# Designing a minibinder against nucleoside 2-deoxyribosyltransferase

The surface covered here is a largely helical face of the enzyme nucleoside 2-deoxyribosyltransferase. It mixes greasy patches with charged and polar side chains, so a binder has to answer both. The binder was a minibinder of 67 residues, built from three helices. Every structure and every outcome below was computed, not measured, and whether any of these designs really binds is unknown.

Target sequence: MNHIRAPHTYPTNKPIVFLAGSIEMGSAHPWQDDVATALANLDVTILNPRREHWDSSWKQSASHEKFHEQVSWELAGQESADLILFYFDPATKSPISLLELGLFHTKRVLVCCPQGFWRRGNIEMVCERYRIPLFEHLDDMLTEGKRACTAPSTPQQ

Starting binder sequence: MESLMEALRPYFRAARRKPGSRESRQRLEGVSFFGRQLEELARDGLSPFEARRLEIILKEAAEREAR

A model of the two together, with the target as the first chain:
Amino acid sequence: MNHIRAPHTYPTNKPIVFLAGSIEMGSAHPWQDDVATALANLDVTILNPRREHWDSSWKQSASHEKFHEQVSWELAGQESADLILFYFDPATKSPISLLELGLFHTKRVLVCCPQGFWRRGNIEMVCERYRIPLFEHLDDMLTEGKRACTAPSTPQQ
Amino acid sequence: MESLMEALRPYFRAARRKPGSRESRQRLEGVSFFGRQLEELARDGLSPFEARRLEIILKEAAEREAR
Repeated sequence: MNHIRAPHTYPTNKPIVFLAGSIEMGSAHPWQDDVATALANLDVTILNPRREHWDSSWKQSASHEKFHEQVSWELAGQESADLILFYFDPATKSPISLLELGLFHTKRVLVCCPQGFWRRGNIEMVCERYRIPLFEHLDDMLTEGKRACTAPSTPQQ
Repeated sequence: MESLMEALRPYFRAARRKPGSRESRQRLEGVSFFGRQLEELARDGLSPFEARRLEIILKEAAEREAR
């Protein structure tokens, strides 16, 4: 398992799993680490948009280059992904992740949205409409995620 | 961002420009579905960081649709 964090480049010769969802600049629960642990024995590349280090200057003066670098990395990663895992932390609003679900629901997607997320009703409707597996608990999504990574992926258009 | 709909307009225009592929239509539907929820959040006050990221994402998504 290759665990690749933004903004690092990555190989495309293995199945790619993108971790979409709540980051809150590093202050939210690091669910991405739980996913990496759960998938550790699989021959996959994990794309994690959560950087190792959040620099306070990033908040203070946020250069156009850093914003573009992060956004371009996230969009390219989701476009390249064979599987996208979404986690909607109930402690967050996650406007970026909501938009990304709208943009990328045509990919192979699994969604975890615990009770209490402010737009859980909207998540439920989207997942029902587009037949996206929806989970209340991260462990249940990870069980299905492991199964998805051990089966041949279907290319998305 | 003054209005989420103004930030979404380049994306909608790009997604409608070509004969609609099924995938482009489905992406347009997905984005439109969340548009009201994101507009509501923008009225309540997105951080400048969040607003700027949303604008950049929508611009790049529009460019990808135009390809």

On the target, one stretch of this face ran through His64, Phe67, Val71 and Leu75, with Glu74 alongside. A second held Pro95, Ile96, Leu98, Leu99 and Leu103. A third offered Trp118, Arg119, Asn122, Val126, Arg129 and Tyr130. The binder met them mostly with its second and third helices. In each section, the parent is the best design up to that point.

## 1. Phe49 to Tyr with Arg52 to Lys

In this binder, Phe49 to Tyr together with Arg52 to Lys was predicted to leave binding about the same. Both positions lie on helix 3. Phe49 packed against target Met25, Trp58 and Phe67, and Tyr49 kept all of those contacts. Arg52 had hydrogen-bonded to target His64 and rested on His64 and Phe67; Lys52 kept only Phe67. Both swaps were conservative, one aromatic for another and one positive charge for another, which may be why little changed. The parent remained the starting design.

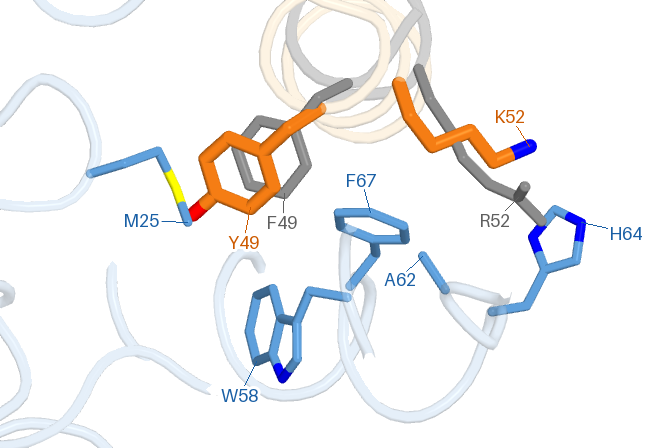
Binder Phe49 to Tyr and Arg52 to Lys near target Met25, Trp58, His64 and Phe67, with old side chains in gray, new ones in orange and target residues in blue. Only one of the repeated predictions is pictured each time, with dashes for its possible hydrogen bonds; the discussion ignores those that don't recur across predictions.

## 2. Phe33 to Gln with Phe34 to Asn

Binding affinity following Phe33 to Gln and Phe34 to Asn was predicted to turn out lower. These neighbors sit on helix 2. Phe33 had packed on target Asn122, Met125 and Val126, while Gln33 made only faint contact in that area. Phe34 had filled a patch formed by Leu98, Leu101, Gly102, Ile123 and Val126. Asn34 gained hydrogen bonds to Asn122 and to the backbone of Leu98, but of that patch it touched only Leu98. The new polar bonds probably did not repay the lost greasy packing. The pair was not carried forward.

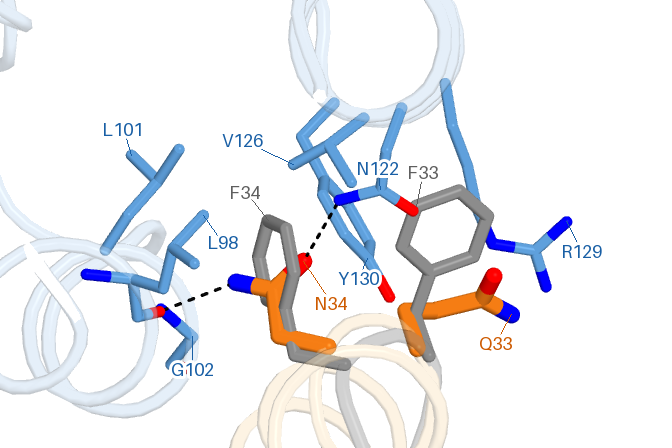
Binder Phe33 to Gln and Phe34 to Asn beside target Leu98, Leu101, Gly102, Asn122 and Val126.

## 3. Leu38 to Lys with Arg52 to Val

The variant with Leu38 to Lys and Arg52 to Val looked, by prediction, like a much worse binder than the parent. Leu38, on helix 2, had packed on target Pro95 and Leu99; Arg52, on helix 3, had bonded to His64 and covered Phe67. The model could not place either new side chain reliably, so there were no new contacts to compare. A charged lysine facing Pro95 and Leu99 is a plausible culprit, though the two substitutions were never separated here. The parent stood.

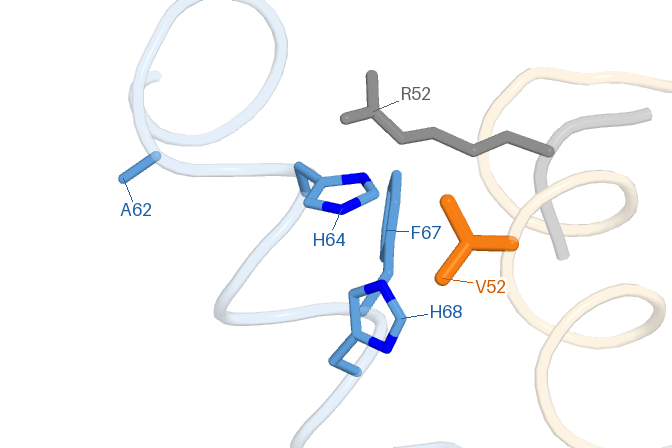
Binder Arg52 to Val near target His64, Phe67 and His68.

## 4. Leu41 to Phe with Arg52 to Asn

The likely effect of Leu41 to Phe plus Arg52 to Asn was that binding got weaker, according to the prediction. Leu41, toward the end of helix 2, had packed on target Lys93, Pro95 and Trp118. Phe41 kept Lys93 and Trp118 but lost Pro95. On helix 3, Asn52 gave up the hydrogen bond to His64 and only grazed Phe67. Asparagine is shorter than arginine, which may explain the thinner contact there, but the share owed to each substitution is unknown. The parent was kept.

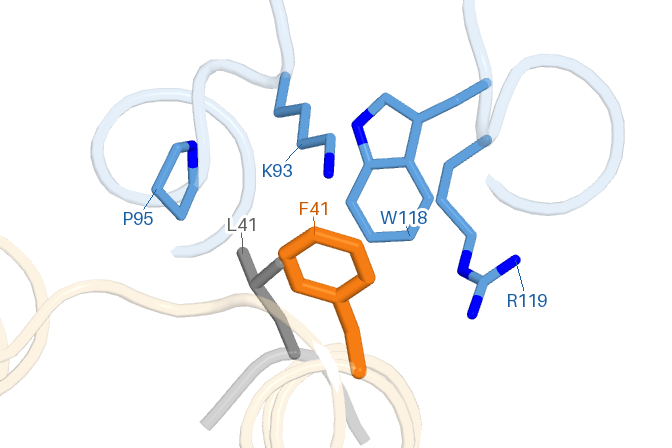
Binder Leu41 to Phe beside target Lys93, Pro95, Trp118 and Arg119.

## 5. Arg27 to His

Carrying Arg27 to His, the complex with the target was predicted to be less stable than the parent. Arg27, on helix 2, had packed on target Leu103. His27 stayed on Leu103, added Thr106 and formed a hydrogen bond to the backbone of Leu103. Judged at this position alone, that looks like a gain. Elsewhere, though, binder Gln26 lost its packing on Thr106, Val31 lost Leu99 and Arg52 lost His64. Those losses may outweigh the local gain, but the contacts do not settle it. Arg27 was retained.

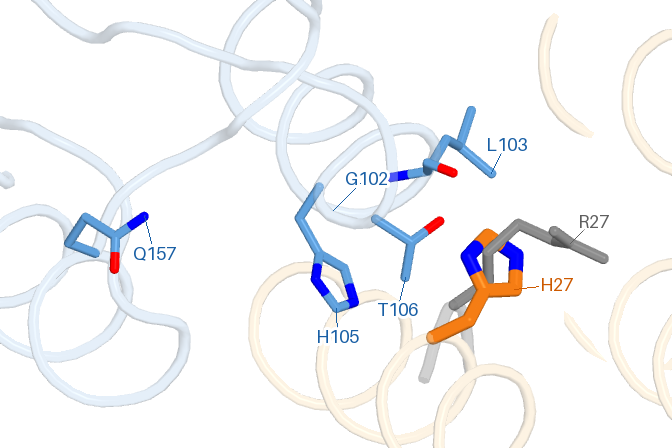
Binder Arg27 to His near target Gly102, Leu103, His105 and Thr106.

## 6. Leu38 to Ser

Let's talk about Leu38 to Ser, this time with nothing else changed. It was predicted to hurt binding to the target. Leu38 had packed on target Pro95 and Leu99 from helix 2, whereas Ser38 held no lasting contact. Binder Phe34 also lost its touch on Ile123. Serine is small and polar, so it probably left the greasy surface around Pro95 and Leu99 uncovered. Because this substitution stood alone, the predicted loss can be assigned to position 38. The parent did not change.

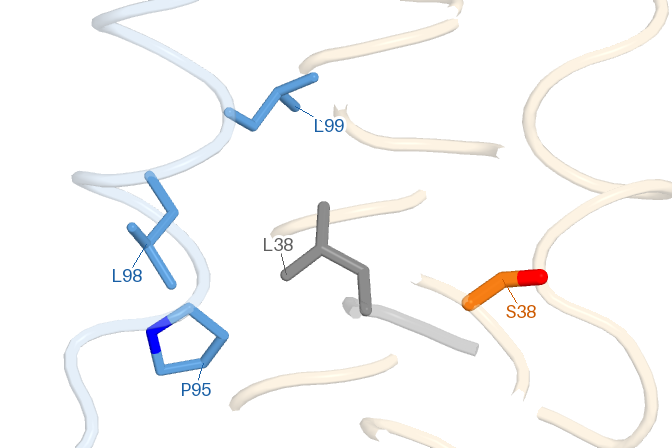
Binder Leu38 to Ser beside target Pro95, Leu98 and Leu99.

## 7. Gly30 to Ala

In this binder, Gly30 to Ala was predicted to boost binding. Gly30, on helix 2, had only brushed target Gly102, His105 and Tyr130. Ala30 packed on Gly102, and next to it binder Val31 also reached Gly102. Gln26 exchanged Thr106 for Tyr130, while Leu38 lost its packing on Leu99, so the gains were not free. Alanine adds a small methyl group and suits a helix better than glycine does, and either could have contributed. This variant became the new parent.

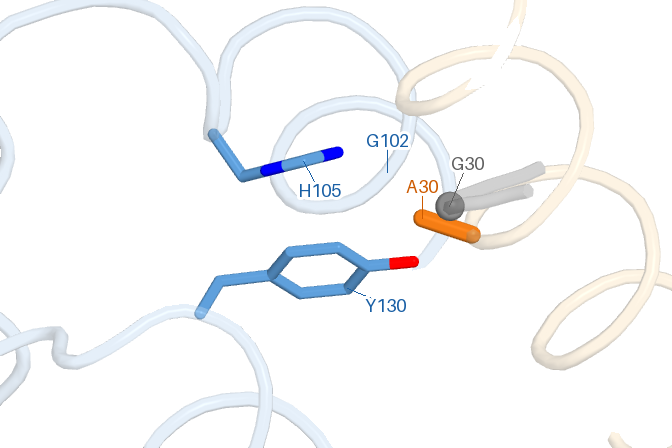
Binder Gly30 to Ala near target Gly102, His105 and Tyr130.

## 8. Gln37 to Glu with Ile57 to Val

Binding affinity following Gln37 to Glu and Ile57 to Val was predicted to turn out much higher. Gln37, on helix 2, had hydrogen-bonded to target Arg119 and Asn122. Glu37 instead formed a salt bridge with Arg119, along with a backbone hydrogen bond to it, and still packed on Asn122. On helix 3, the smaller Val57 kept Val71 but gave up Ile96 and Leu99. Leu38 now packed on Leu99 and Trp118. A negative charge facing Arg119 is the likeliest benefit, yet the pair was not split, so neither substitution can claim the gain. Both were carried forward in the new parent.

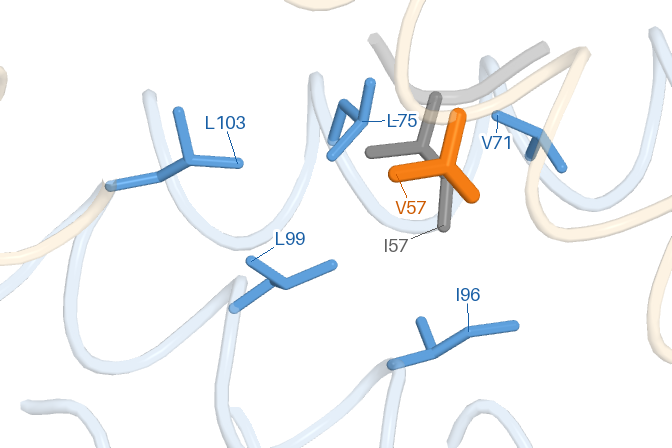
Binder Ile57 to Val beside target Val71, Leu75, Ile96, Leu99 and Leu103.

## 9. Glu37 to Trp with Arg53 to Val

The variant with Glu37 to Trp and Arg53 to Val looked, by prediction, like a far worse binder than the parent. Glu37 lost its salt bridge to target Arg119; Trp37 packed on Asn122 and Val126 instead. On helix 3, Arg53 had paired with Glu74 and rested on Ile96, and Val53 kept only Ile96. Binder Glu40 did regain a salt bridge with Arg119. The likely cost was the loss of opposite charges at both positions, with the shares unknown. The parent held.

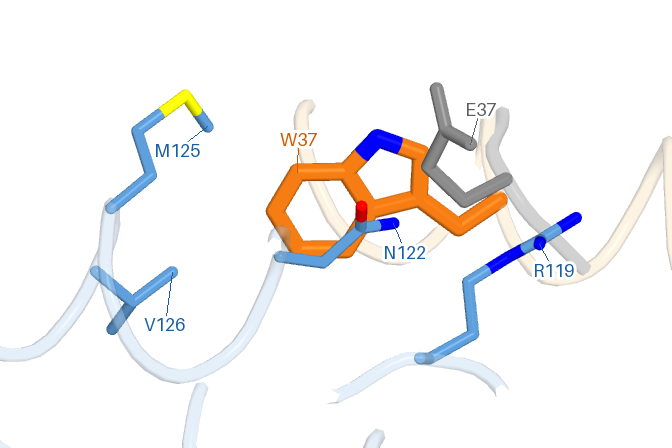
Binder Glu37 to Trp near target Arg119, Asn122, Met125 and Val126.

## 10. Leu41 to Val with Arg53 to Gly

The likely effect of Leu41 to Val plus Arg53 to Gly was that binding got much weaker, again as a prediction. Val41 still touched target Trp118 but no longer reached Pro95. Gly53 has no side chain to pair with Glu74, and it only skimmed Phe67 and Ile96. Nearby, Leu38 lost Leu99 and Trp118, and Val57 lost Val71. Both substitutions removed bulk from the interface, which fits the result without showing which mattered more. Neither was kept.

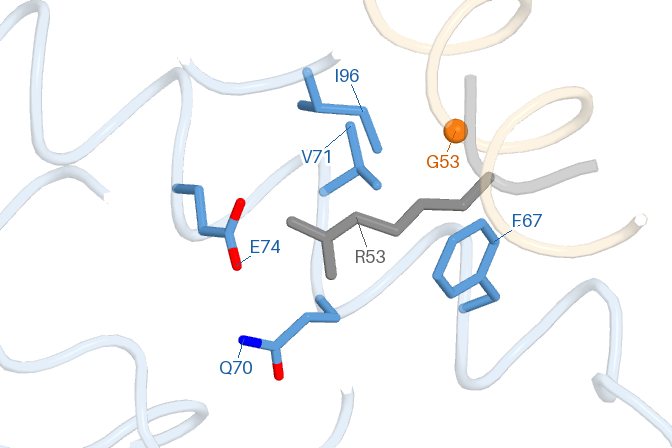
Binder Arg53 to Gly beside target Phe67, Val71, Glu74 and Ile96.

## 11. Glu60 to Met with Ala61 to Tyr

Carrying Glu60 to Met and Ala61 to Tyr, the complex with the target was predicted to be far less stable than the parent. Both residues sit on helix 3. Glu60 had hydrogen-bonded to target His68 and Ser72. Met60 lost those bonds, though it packed more widely, over His68, Val71, Ser72 and Leu75. Tyr61 stayed on Leu103, as Ala61 had. One possible reason is that tyrosine is much bulkier than alanine and fitted poorly, but the contacts alone do not explain so large a drop. The parent was unchanged.

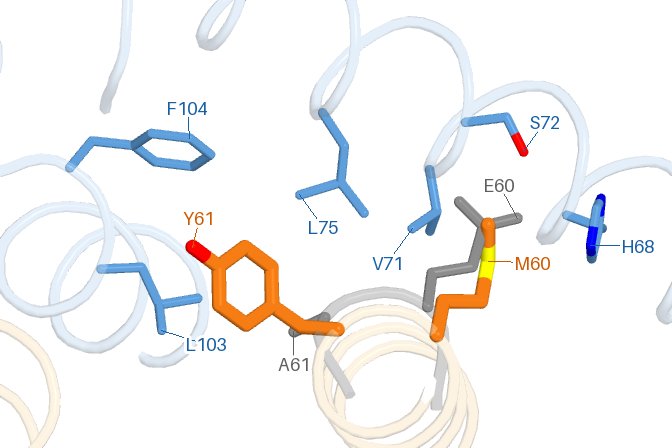
Binder Glu60 to Met and Ala61 to Tyr near target His68, Val71, Ser72, Leu75 and Leu103.

## 12. Leu46 to Met

Let's talk about Leu46 to Met. It was predicted to hurt binding to the target. Leu46 lies in the loop between helices 2 and 3, where it made only light contact with target Pro95. Met46 packed on Pro95 more firmly, and Glu37 gained a hydrogen bond to Asn122. Against that, Leu38 lost Trp118 and Glu60 lost its bond to His68. The contacts point both ways and leave the result largely unexplained. Leu46 stayed in the parent.

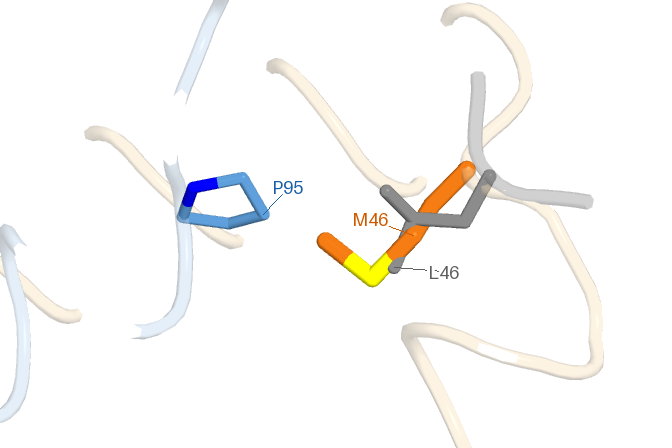
Binder Leu46 to Met beside target Pro95.

## 13. Leu38 to Met with Leu41 to Lys

In this binder, Leu38 to Met together with Leu41 to Lys was predicted to reduce binding sharply. Met38 held on to every target residue Leu38 had touched: Pro95, Leu98, Leu99 and Trp118. Lys41 kept Trp118 but lost Pro95, and it came close to Arg119. Two positive charges side by side repel, so Lys41 is the more suspect of the two, although no variant tested it alone. The parent was retained.

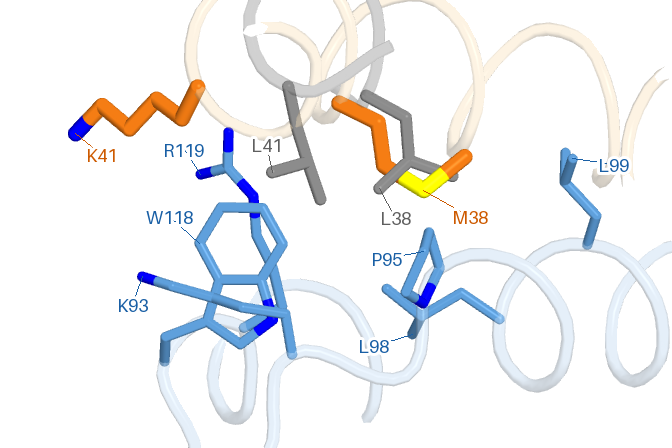
Binder Leu38 to Met and Leu41 to Lys near target Pro95, Leu98, Leu99, Trp118 and Arg119.

## 14. Phe33 to Pro with Ile56 to Leu

Binding affinity following Phe33 to Pro and Ile56 to Leu was predicted to turn out much lower. Pro33 kept target Val126 and touched Gly102, but lost Asn122 and Met125. On helix 3, Leu56 held Phe67 and His68 and let go of Val71. Proline tends to disrupt a helix when placed within one, as here, so it is the likelier source of trouble, though that remains an inference from a paired change. The parent went on unaltered.

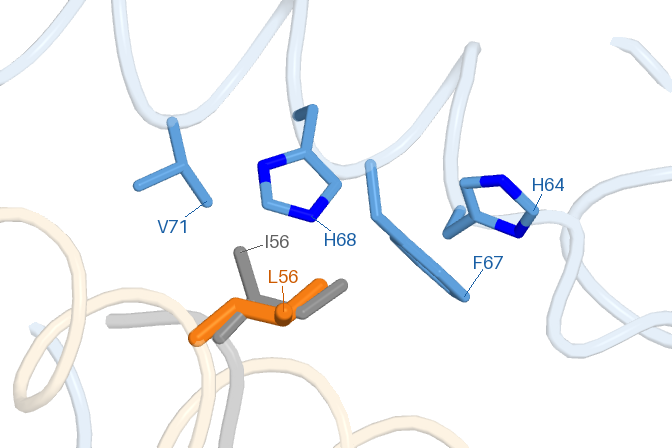
Binder Ile56 to Leu beside target His64, Phe67, His68 and Val71.

## 15. Val31 to Asp with Glu37 to Ser

The variant with Val31 to Asp and Glu37 to Ser looked, by prediction, like a far worse binder than the parent. Val31, on helix 2, had packed on target Gly102 and Leu103, and Glu37 had bridged to Arg119. Neither replacement settled into a dependable position in the model, so new contacts cannot be read. Asp31 would put a charge against a greasy patch and Ser37 would remove one facing Arg119; either could be to blame. The parent stayed in place.

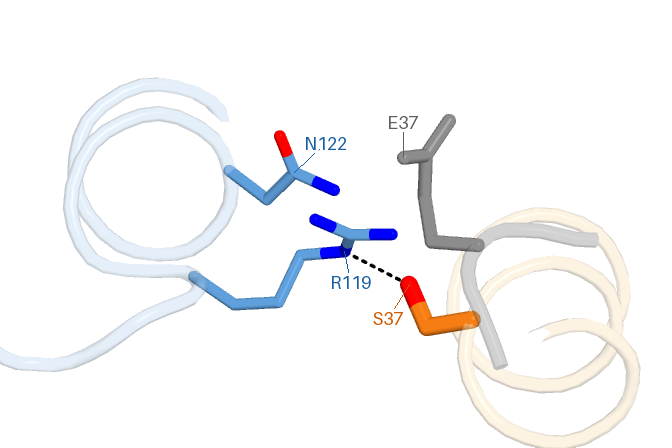
Binder Glu37 to Ser near target Arg119 and Asn122.

## 16. Arg22 to Lys with Phe34 to Lys

The likely effect of Arg22 to Lys plus Phe34 to Lys was that binding got much weaker, by prediction. Arg22, at the start of helix 2, had made no lasting contact with the target. Phe34 had packed on target Leu98, Leu101, Gly102, Asn122 and Val126. The model gave no trustworthy placement for the new side chains. A charged lysine is a poor match for the greasy patch under Phe34, which probably matters more than the mild swap at position 22. The parent survived intact.

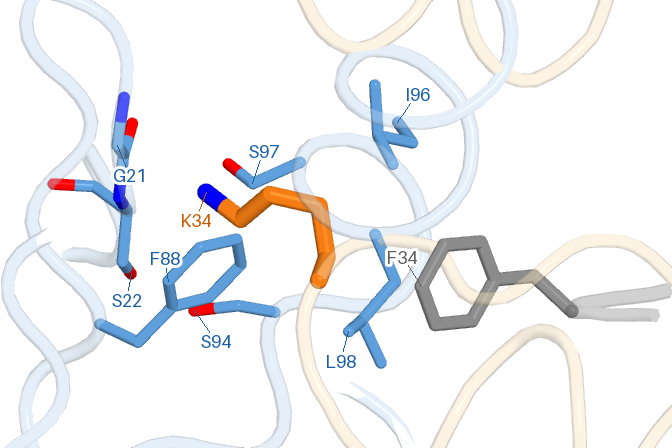
Binder Phe34 to Lys, with the variant laid onto the earlier design's pose, near target Phe88, Ile96 and Leu98.

## 17. Pro19 to Glu with Val57 to Trp

Carrying Pro19 to Glu and Val57 to Trp, the complex with the target was predicted to be more stable than the parent. Position 19, in the loop before helix 2, had no steady target contact before or after. Val57 had packed only on target Val71. Trp57 spread over Val71, Leu75, Ile96, Leu99, Glu100 and Leu103 and hydrogen-bonded to Glu100. The large aromatic ring probably accounts for the added packing, but Glu19 was never tested apart from it. Both substitutions were adopted.

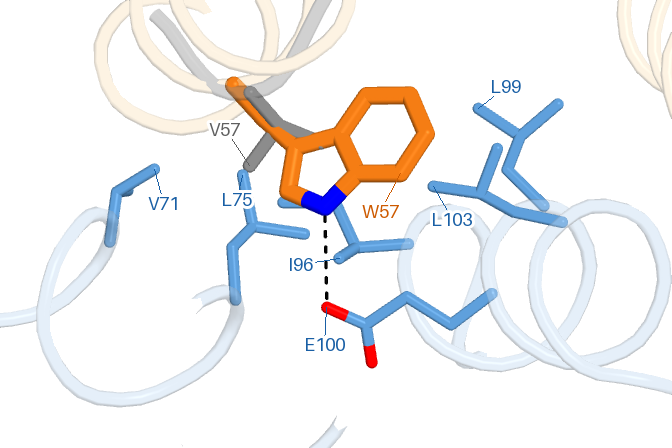
Binder Val57 to Trp beside target Val71, Leu75, Ile96, Leu99, Glu100 and Leu103.

## The best design

The last variant was the best overall, and it was predicted to bind far better than the starting design. It differs from the start by Pro19 to Glu, Gly30 to Ala, Gln37 to Glu and Ile57 to Trp.

Final binder sequence: MESLMEALRPYFRAARRKEGSRESRQRLEAVSFFGRELEELARDGLSPFEARRLEIWLKEAAEREAR

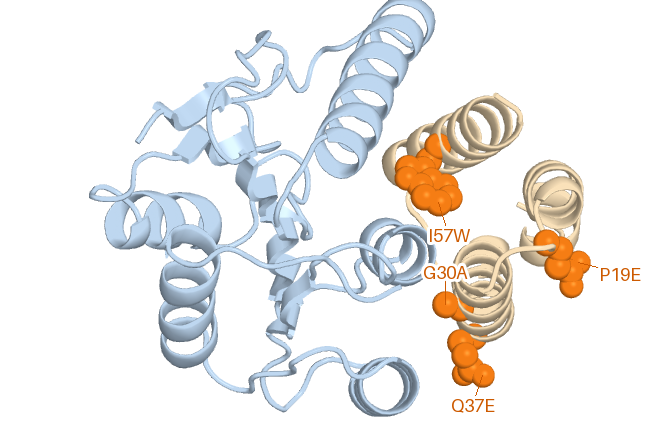
The whole final complex, with the target in pale blue, the binder in pale orange and the side chains that differ from the start as orange spheres.

## What this target wants from a binder

The predictions favor a greasy core on helix 2. Phe33 and Phe34 cover the surface around Leu98 and Val126, and polar, charged or proline replacements there all came in variants that fared worse. Leu38 has the clearest support, since serine alone was enough to weaken predicted binding. Leu41 is best left as leucine: phenylalanine, valine and lysine all appeared in weaker variants, though always with a partner. Leu46 should also stay, for reasons the contacts do not reveal.

Charge should be matched to the target. An acidic residue at 37 suits Arg119, and Arg53 suits Glu74, while variants that lost either pairing fell far behind; paired edits leave the exact shares open. Avoid lysine at 41, close to Arg119, and aspartate at 31, against Gly102 and Leu103.

Size needs judging position by position. Alanine is favored over glycine at 30. A broad aromatic at 57 is favored over valine, with the caveat that Glu19 arrived alongside it. Arg27 is preferred to histidine. Position 52 seems more forgiving, at least toward lysine, so its hydrogen bond to His64 does not look essential. Finally, a new contact is not a guarantee: histidine at 27 and methionine at 46 both gained some and were still predicted to bind less well.